# Substitutions in a nanobody against a Vibrio EIIA protein

The target was the ascorbate-specific PTS system EIIA component from Vibrio.

Target sequence: MNNESQVASLFGKRIKYSDVKLSWDDALEQSIAMLQHDGIVNQHYIEAIRSVTDEIGPYYILTDDLAMPHARPDEGVIAGQGGLSLLICHSPVRFDQEHSAVRAFIGLAAGDSEQHVLTISNLMNWLDSDDAMEKLLSVQNQSELERLVESA

Starting nanobody, numbered sequentially along the chain: QVQLVESGGGSVQAGGSLRLSCAASGKSFSKGNMGWFRQAPGKEREGVAALHTSIGRTYYADSVKGRFTVSLDNAKNTVYLQMNSLKPEDTALYYCAAVFIPAGYTLSDVAAYYWGQGTQVTVSA

The predicted pose of the binder on its target:
Amino acid sequence: MNNESQVASLFGKRIKYSDVKLSWDDALEQSIAMLQHDGIVNQHYIEAIRSVTDEIGPYYILTDDLAMPHARPDEGVIAGQGGLSLLICHSPVRFDQEHSAVRAFIGLAAGDSEQHVLTISNLMNWLDSDDAMEKLLSVQNQSELERLVESA
Amino acid sequence: QVQLVESGGGSVQAGGSLRLSCAASGKSFSKGNMGWFRQAPGKEREGVAALHTSIGRTYYADSVKGRFTVSLDNAKNTVYLQMNSLKPEDTALYYCAAVFIPAGYTLSDVAAYYWGQGTQVTVSA
């Protein structure tokens, strides 16, 4: 059986490599736009992320090089939908001087709190396996990124 | 691979204090969000405290608010739980965990994806 991993199927085709230097907001927008394009979230989702960020800061920076933009399921996730997006930036992106630079933006949408927790657990286990994060940050173009995720 | 090692548990009389430590190591993990959980005999594991490291926010269960304080030593990659005014009801196995803290959610929505082995805290009357 030639199956994609459970995590790979959550990304679908929402996988992008950027060789253009991005601002923080551009990276956030590109990450969420992939979810919106596929009908997983509506236009309110990114506005919710921006609103919470304005209130409490960049809560979705998880570790060095990794951010997982997300909002609450009831703030723009379309009923019955869920999924991930992946944006890998050649050039590191900074929210400001006080926070780690980020090269990987993984947009997250889940239909409810339970699905949200489960999706994150699966994703983090994958990222920690077989040096997946190091491999993601080593890709040089869109084709390499797609092959890495599909072989995962 | 991430490894979390708790220490600092033990026995103490009611009203006393203990400080738990959780050392995190691993190539793919640094400065992530951290949480403390506990499980008393015959009960389900419950969240006690969490630290959102990127924004410096802390979260506490109502039963420990004002008595427990979570903090981080970035240089040592170690998170602490200072437990003051301990009560017999605080008796439990305490775990640290690497967590994801969803935007605007309560402690019960915190997703743990790496767990320590636990350290026992026993509070005698």

All structures and binding effects came from a prediction model's assessment of the interface, and none was measured.

## Step 1: G104W + Y114F

G104W + Y114F, both in CDR3, was predicted to boost binding and became the running best. Gly104 had only grazed target Arg72, whereas Trp104 spread its ring over His70, Ala71, Arg72, Pro73 and His116. Phe114 gave up a hydrogen bond to target Asp128, stayed against it and reached Met124. Binder Phe29 also gained contacts with target Thr63, Met124 and Leu127. The added packing probably helped, though neither substitution was tested alone.

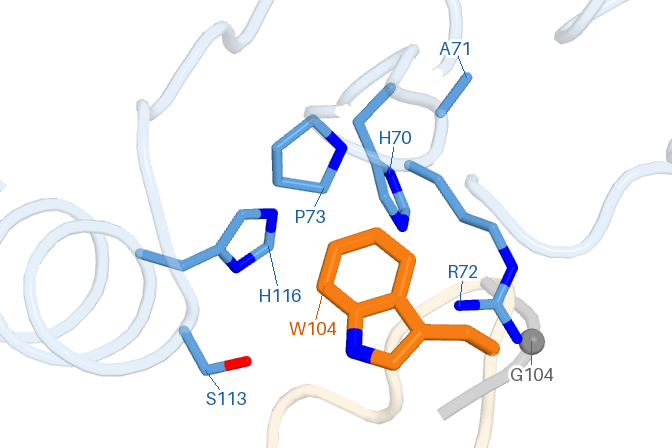
G104W, with the old residue gray, the new one orange and target residues, including His70, Arg72 and His116, blue. These views use one predicted model apiece and draw its polar contacts as dashes; some don't hold up in repeat predictions, and the text doesn't count them.

## Step 2: I55L + F100Y

I55L + F100Y was predicted to weaken binding. In CDR2, Leu55 kept isoleucine's contacts with target Ile56 through Tyr59. In CDR3, Tyr100 gained a hydrogen bond to target His70 but lost Met68. A hydroxyl may have suited this largely hydrophobic site poorly, though leucine's different shape could also have mattered.

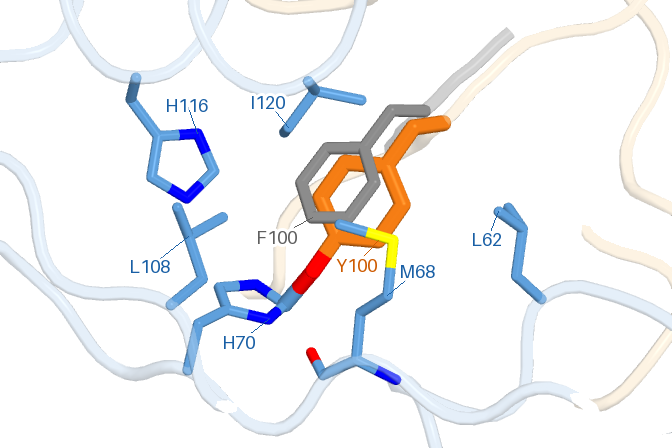
F100Y among target Leu62, Met68, His70, Leu108, His116 and Ile120.

## Step 3: F100D + Y113D

With F100D + Y113D, the nanobody was far less likely to bind, by the model. Phe100 had nestled among target Leu62, Met68, His70, His116 and Ile120, and Tyr113 had rested on target Met124. The variant could not be placed reliably, plausibly because burying short, charged side chains on these surfaces is costly.

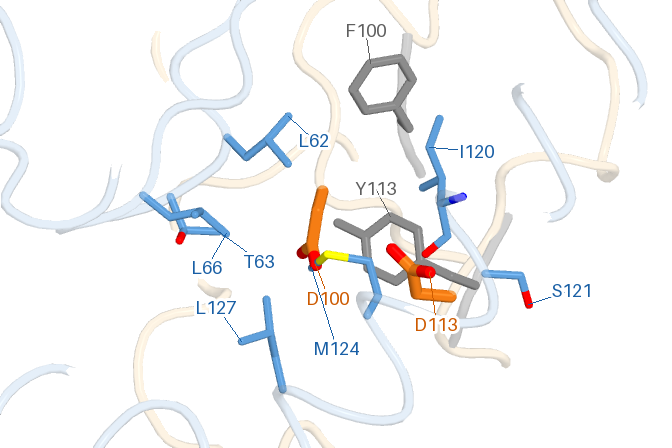
F100D + Y113D laid onto the earlier pose, near target Leu62, Ile120 and Met124.

## Step 4: F100K + Y113F

F100K + Y113F was predicted to impair binding severely, and again no dependable pose emerged. Phe113 preserved an aromatic ring, so the likelier cause was lysine's charge in the hydrophobic site that binder Phe100 had filled.

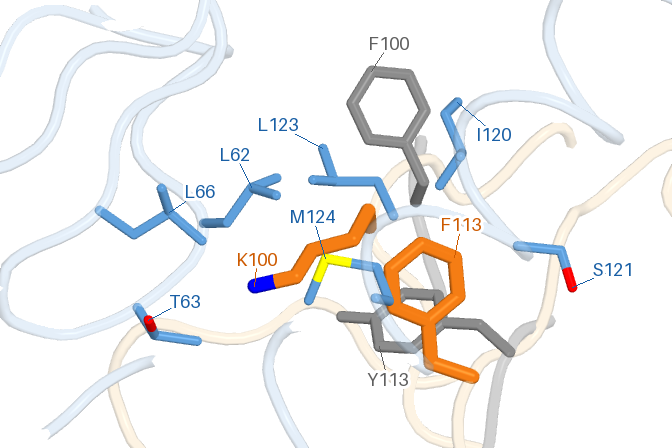
F100K + Y113F laid onto the earlier pose, near target Leu62, Ile120 and Met124.

## Step 5: S54H + W104T

S54H + W104T left predicted binding about the same and was not kept. In CDR2, His54 lost serine's hydrogen bonds to the backbone of target Pro58 and Ile61 but added contact with Thr63. Thr104 merely brushed target Arg72, giving up tryptophan's broad packing. The contacts did not explain why these losses were tolerated.

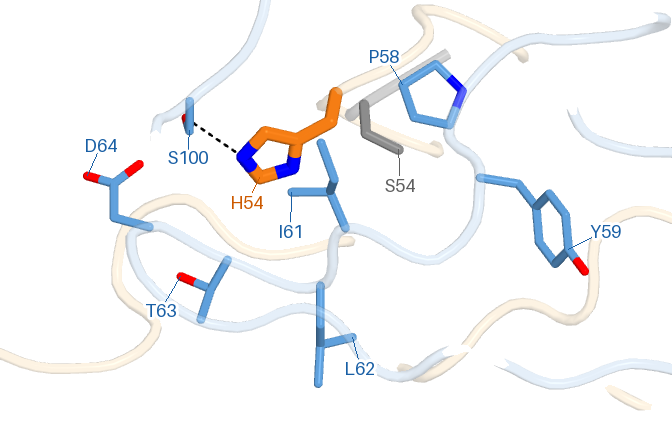
S54H beside the target loop from Pro58 to Asp64.

## Step 6: N33H + I55V

The N33H + I55V variant was predicted to bind worse. In CDR1, Asn33 had scarcely reached target Leu62, while His33 lay against it and hydrogen-bonded to the Ile61 backbone. However, the smaller Val55 lost target Pro58, binder Ser54 lost its bond to that residue, and binder Phe29 left target Met124 and Leu127. These losses apparently outweighed the gains.

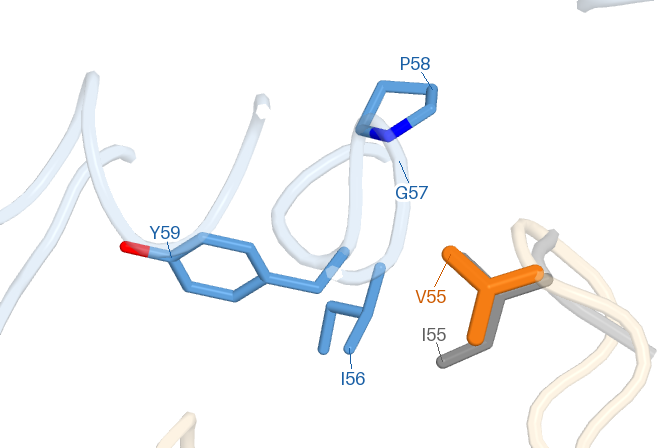
I55V beside target Ile56, Gly57, Pro58 and Tyr59.

## Step 7: S28T

S28T, in CDR1, made no appreciable difference to predicted binding, so the running best stood. Thr28 kept the backbone hydrogen bond to target Thr63 and, being a methyl group larger, also touched Met133. That contact seemed worth little by itself.

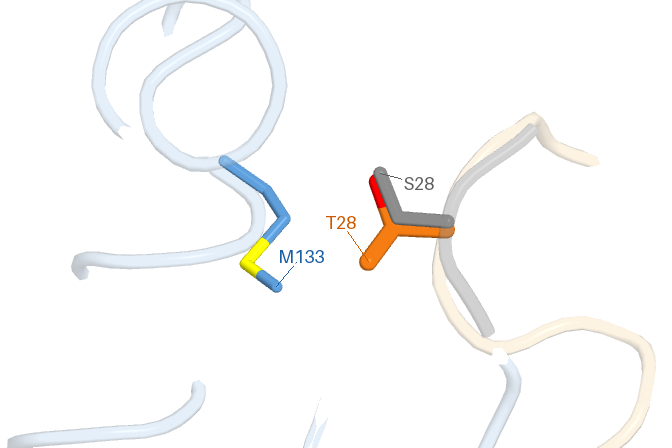
S28T next to target Met133.

## Step 8: Y113H

Y113H was predicted to diminish binding. His113 still touched target Met124, but binder Phe114 lost that residue, binder Phe29 lost target Leu127, and binder Val2 lost a backbone hydrogen bond to target Asp128. The smaller, more polar ring probably supported this hydrophobic patch less well.

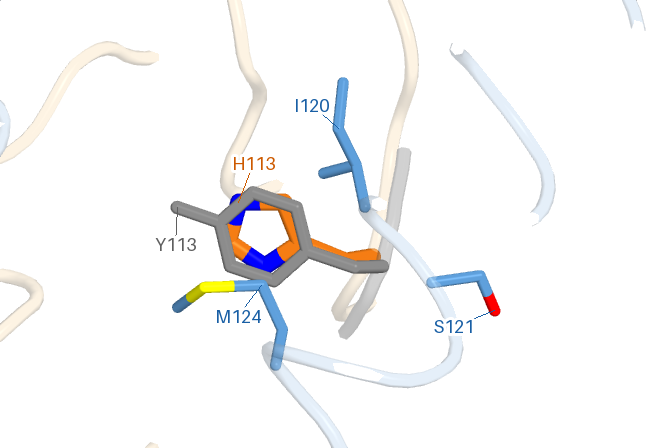
Y113H near target Ile120, Ser121 and Met124.

## Step 9: F29N + I55E

By the model, F29N + I55E made the nanobody less likely to bind. Phe29 had covered target Thr63, Met124, Leu127 and Asp128, whereas Asn29 held no lasting contact. Glu55 traded packing along target Ile56 through Tyr59 for a hydrogen bond to His99, and binder Ser54 lost its bonds to target Pro58 and Ile61. Polar groups seemed poor replacements for this packing, though their separate effects were unknown.

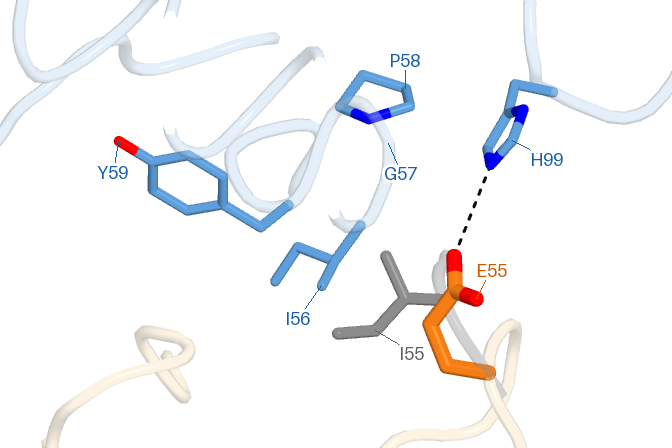
I55E with target Ile56 through Tyr59 and His99.

## Step 10: I55V + W104F

I55V + W104F was predicted to impair binding. Val55 retained only target Gly57 and Tyr59, and Phe104 touched target Val52 instead of tryptophan's patch around Arg72. The salt bridge from binder Lys27 to target Glu134 also disappeared. Both substitutions stayed hydrophobic, which suggested that size and shape mattered too.

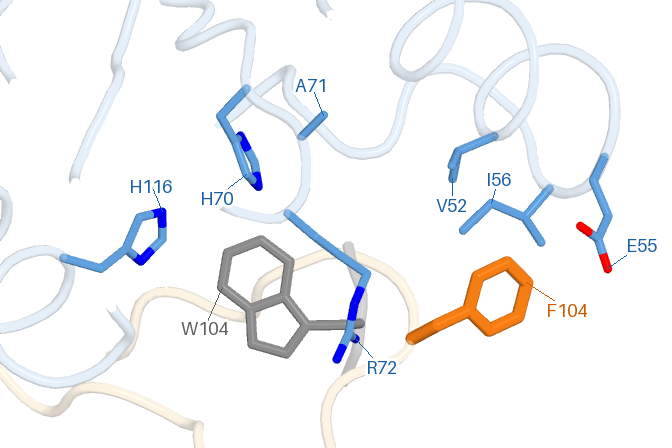
W104F near target Val52, His70, Arg72 and His116.

## Step 11: S28T + Y105R

S28T + Y105R was predicted to strengthen binding, and both substitutions entered the running best. Thr28 again reached target Met133. In CDR3, Tyr105 had lacked a stable contact, whereas Arg105 lay against target Ile56, perhaps using its long aliphatic stem. Because S28T alone had been neutral, the gain probably came from Arg105 or from the pairing.

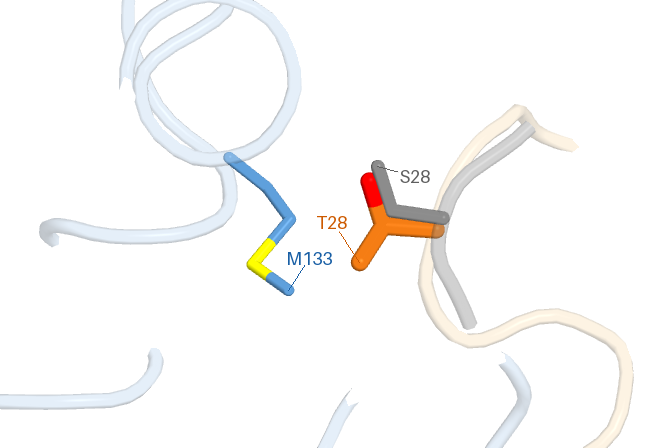
S28T beside target Met133.

## Step 12: P102F + W104G

With P102F + W104G in CDR3, the design was predicted to bind worse. Pro102 had only skimmed target His70 and His116, while Phe102 pressed against His116, Val117 and Ile120. Gly104 lost all of tryptophan's contacts, binder Phe100 lost target His116, and binder Arg105 lost target Ile56. The new ring apparently did not compensate.

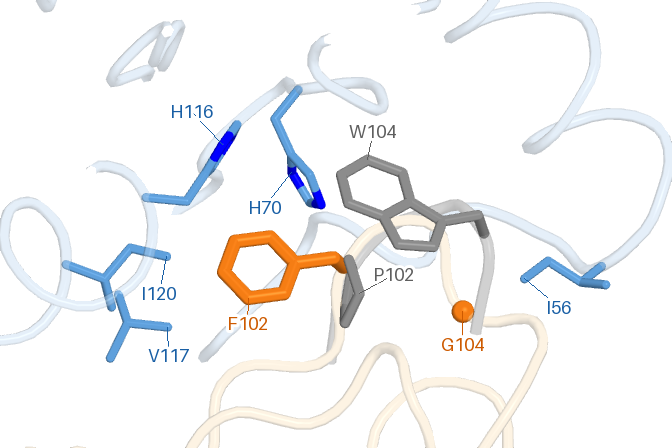
P102F + W104G near target His70, His116, Val117 and Ile120, with the old binder laid onto the new pose.

## Step 13: P102F

P102F alone was predicted to weaken binding. Phe102 reached target His116 and Ile120, but binder Phe100 again lost target His116. The rings may have competed for one surface, or the loop may have needed proline's rigidity.

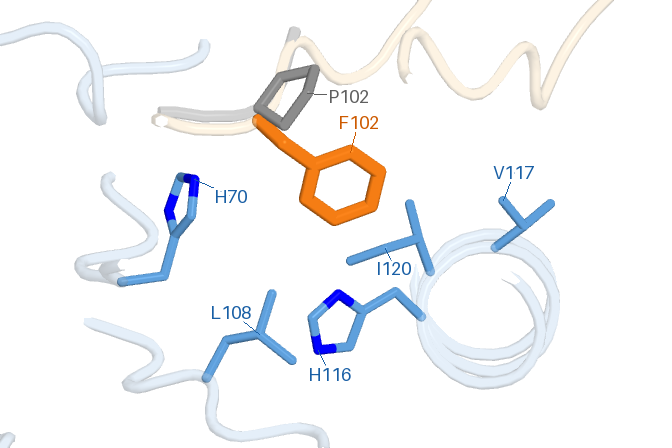
P102F near target His70, Leu108, His116, Val117 and Ile120.

## Step 14: A111V

A111V was predicted to improve binding and joined the running best. In CDR3, Ala111 had touched only target Val117, and Val111 added Ile120, one helical turn away. The slightly larger hydrophobic side chain probably filled spare room without disturbing its neighbors.

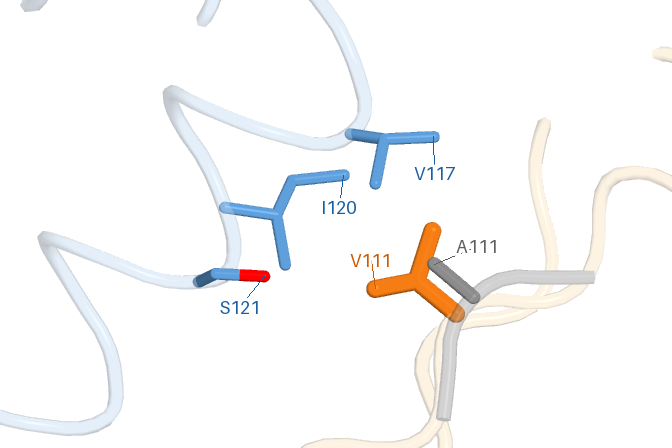
A111V against target Val117, Ile120 and Ser121.

## Step 15: H52I

H52I, in CDR2, was predicted to diminish binding sharply. His52 had both leaned on target Tyr59 and hydrogen-bonded to its backbone, while Ile52 made no persistent contact. The site appeared to need a hydrogen-bonding ring, which aliphatic bulk could not replace.

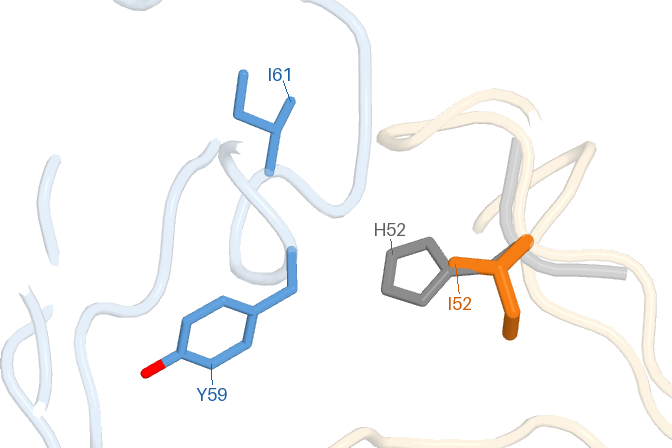
H52I near target Tyr59 and Ile61.

## Step 16: A103G

The A103G variant was less likely to bind, by the model. Gly103 kept the backbone hydrogen bond to target His70 but lost alanine's packing against Tyr59 and His70. Removing the methyl group probably left a gap and may have loosened CDR3.

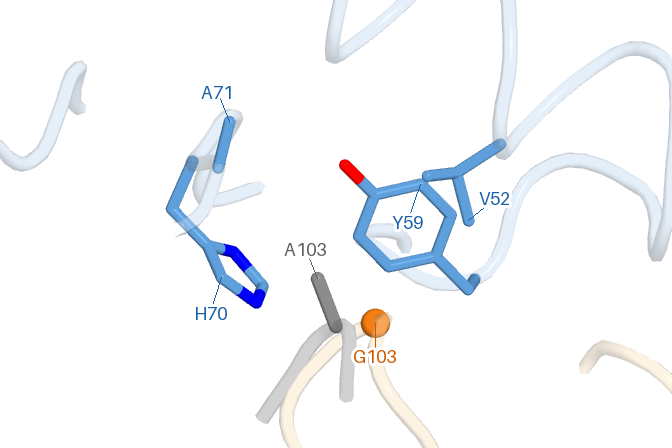
A103G among target Val52, Tyr59, His70 and Ala71.

## Final design: S28T + G104W + Y105R + A111V + Y114F

The overall best design came from step 14. It was predicted to bind far better than the start, with a confidently modelled interface.

Final sequence: QVQLVESGGGSVQAGGSLRLSCAASGKTFSKGNMGWFRQAPGKEREGVAALHTSIGRTYYADSVKGRFTVSLDNAKNTVYLQMNSLKPEDTALYYCAAVFIPAWRTLSDVVAYFWGQGTQVTVSA

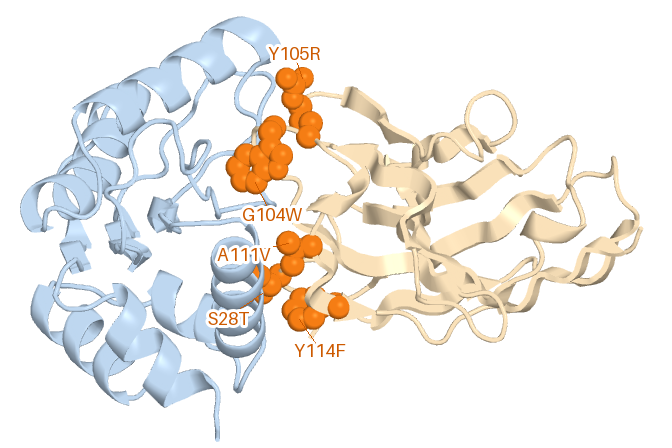
The final complex, with the target pale blue, the binder pale orange and side chains that differ from the start as orange spheres.

The predictions favored hydrophobic coverage of the target from His116 to Leu127 and around Met68. On the binder, that meant phenylalanine at 100 and 29, valine at 111 and tyrosine rather than histidine at 113. Along target Ile56 through Ile61, they favored binder His52 for its backbone hydrogen bond, Ile55 for its shape, Ala103 for its methyl group and probably Arg105 for its reach. Binder Trp104 added broad packing, although threonine was tolerated there alongside His54.

The predictions disfavored isoleucine at binder position 52, phenylalanine in place of Pro102 and glycine at 103. Paired substitutions also argued against charge at 100, polar replacements at 29 and 55, and a smaller side chain at 55. New hydrogen bonds generally did not make up for lost packing.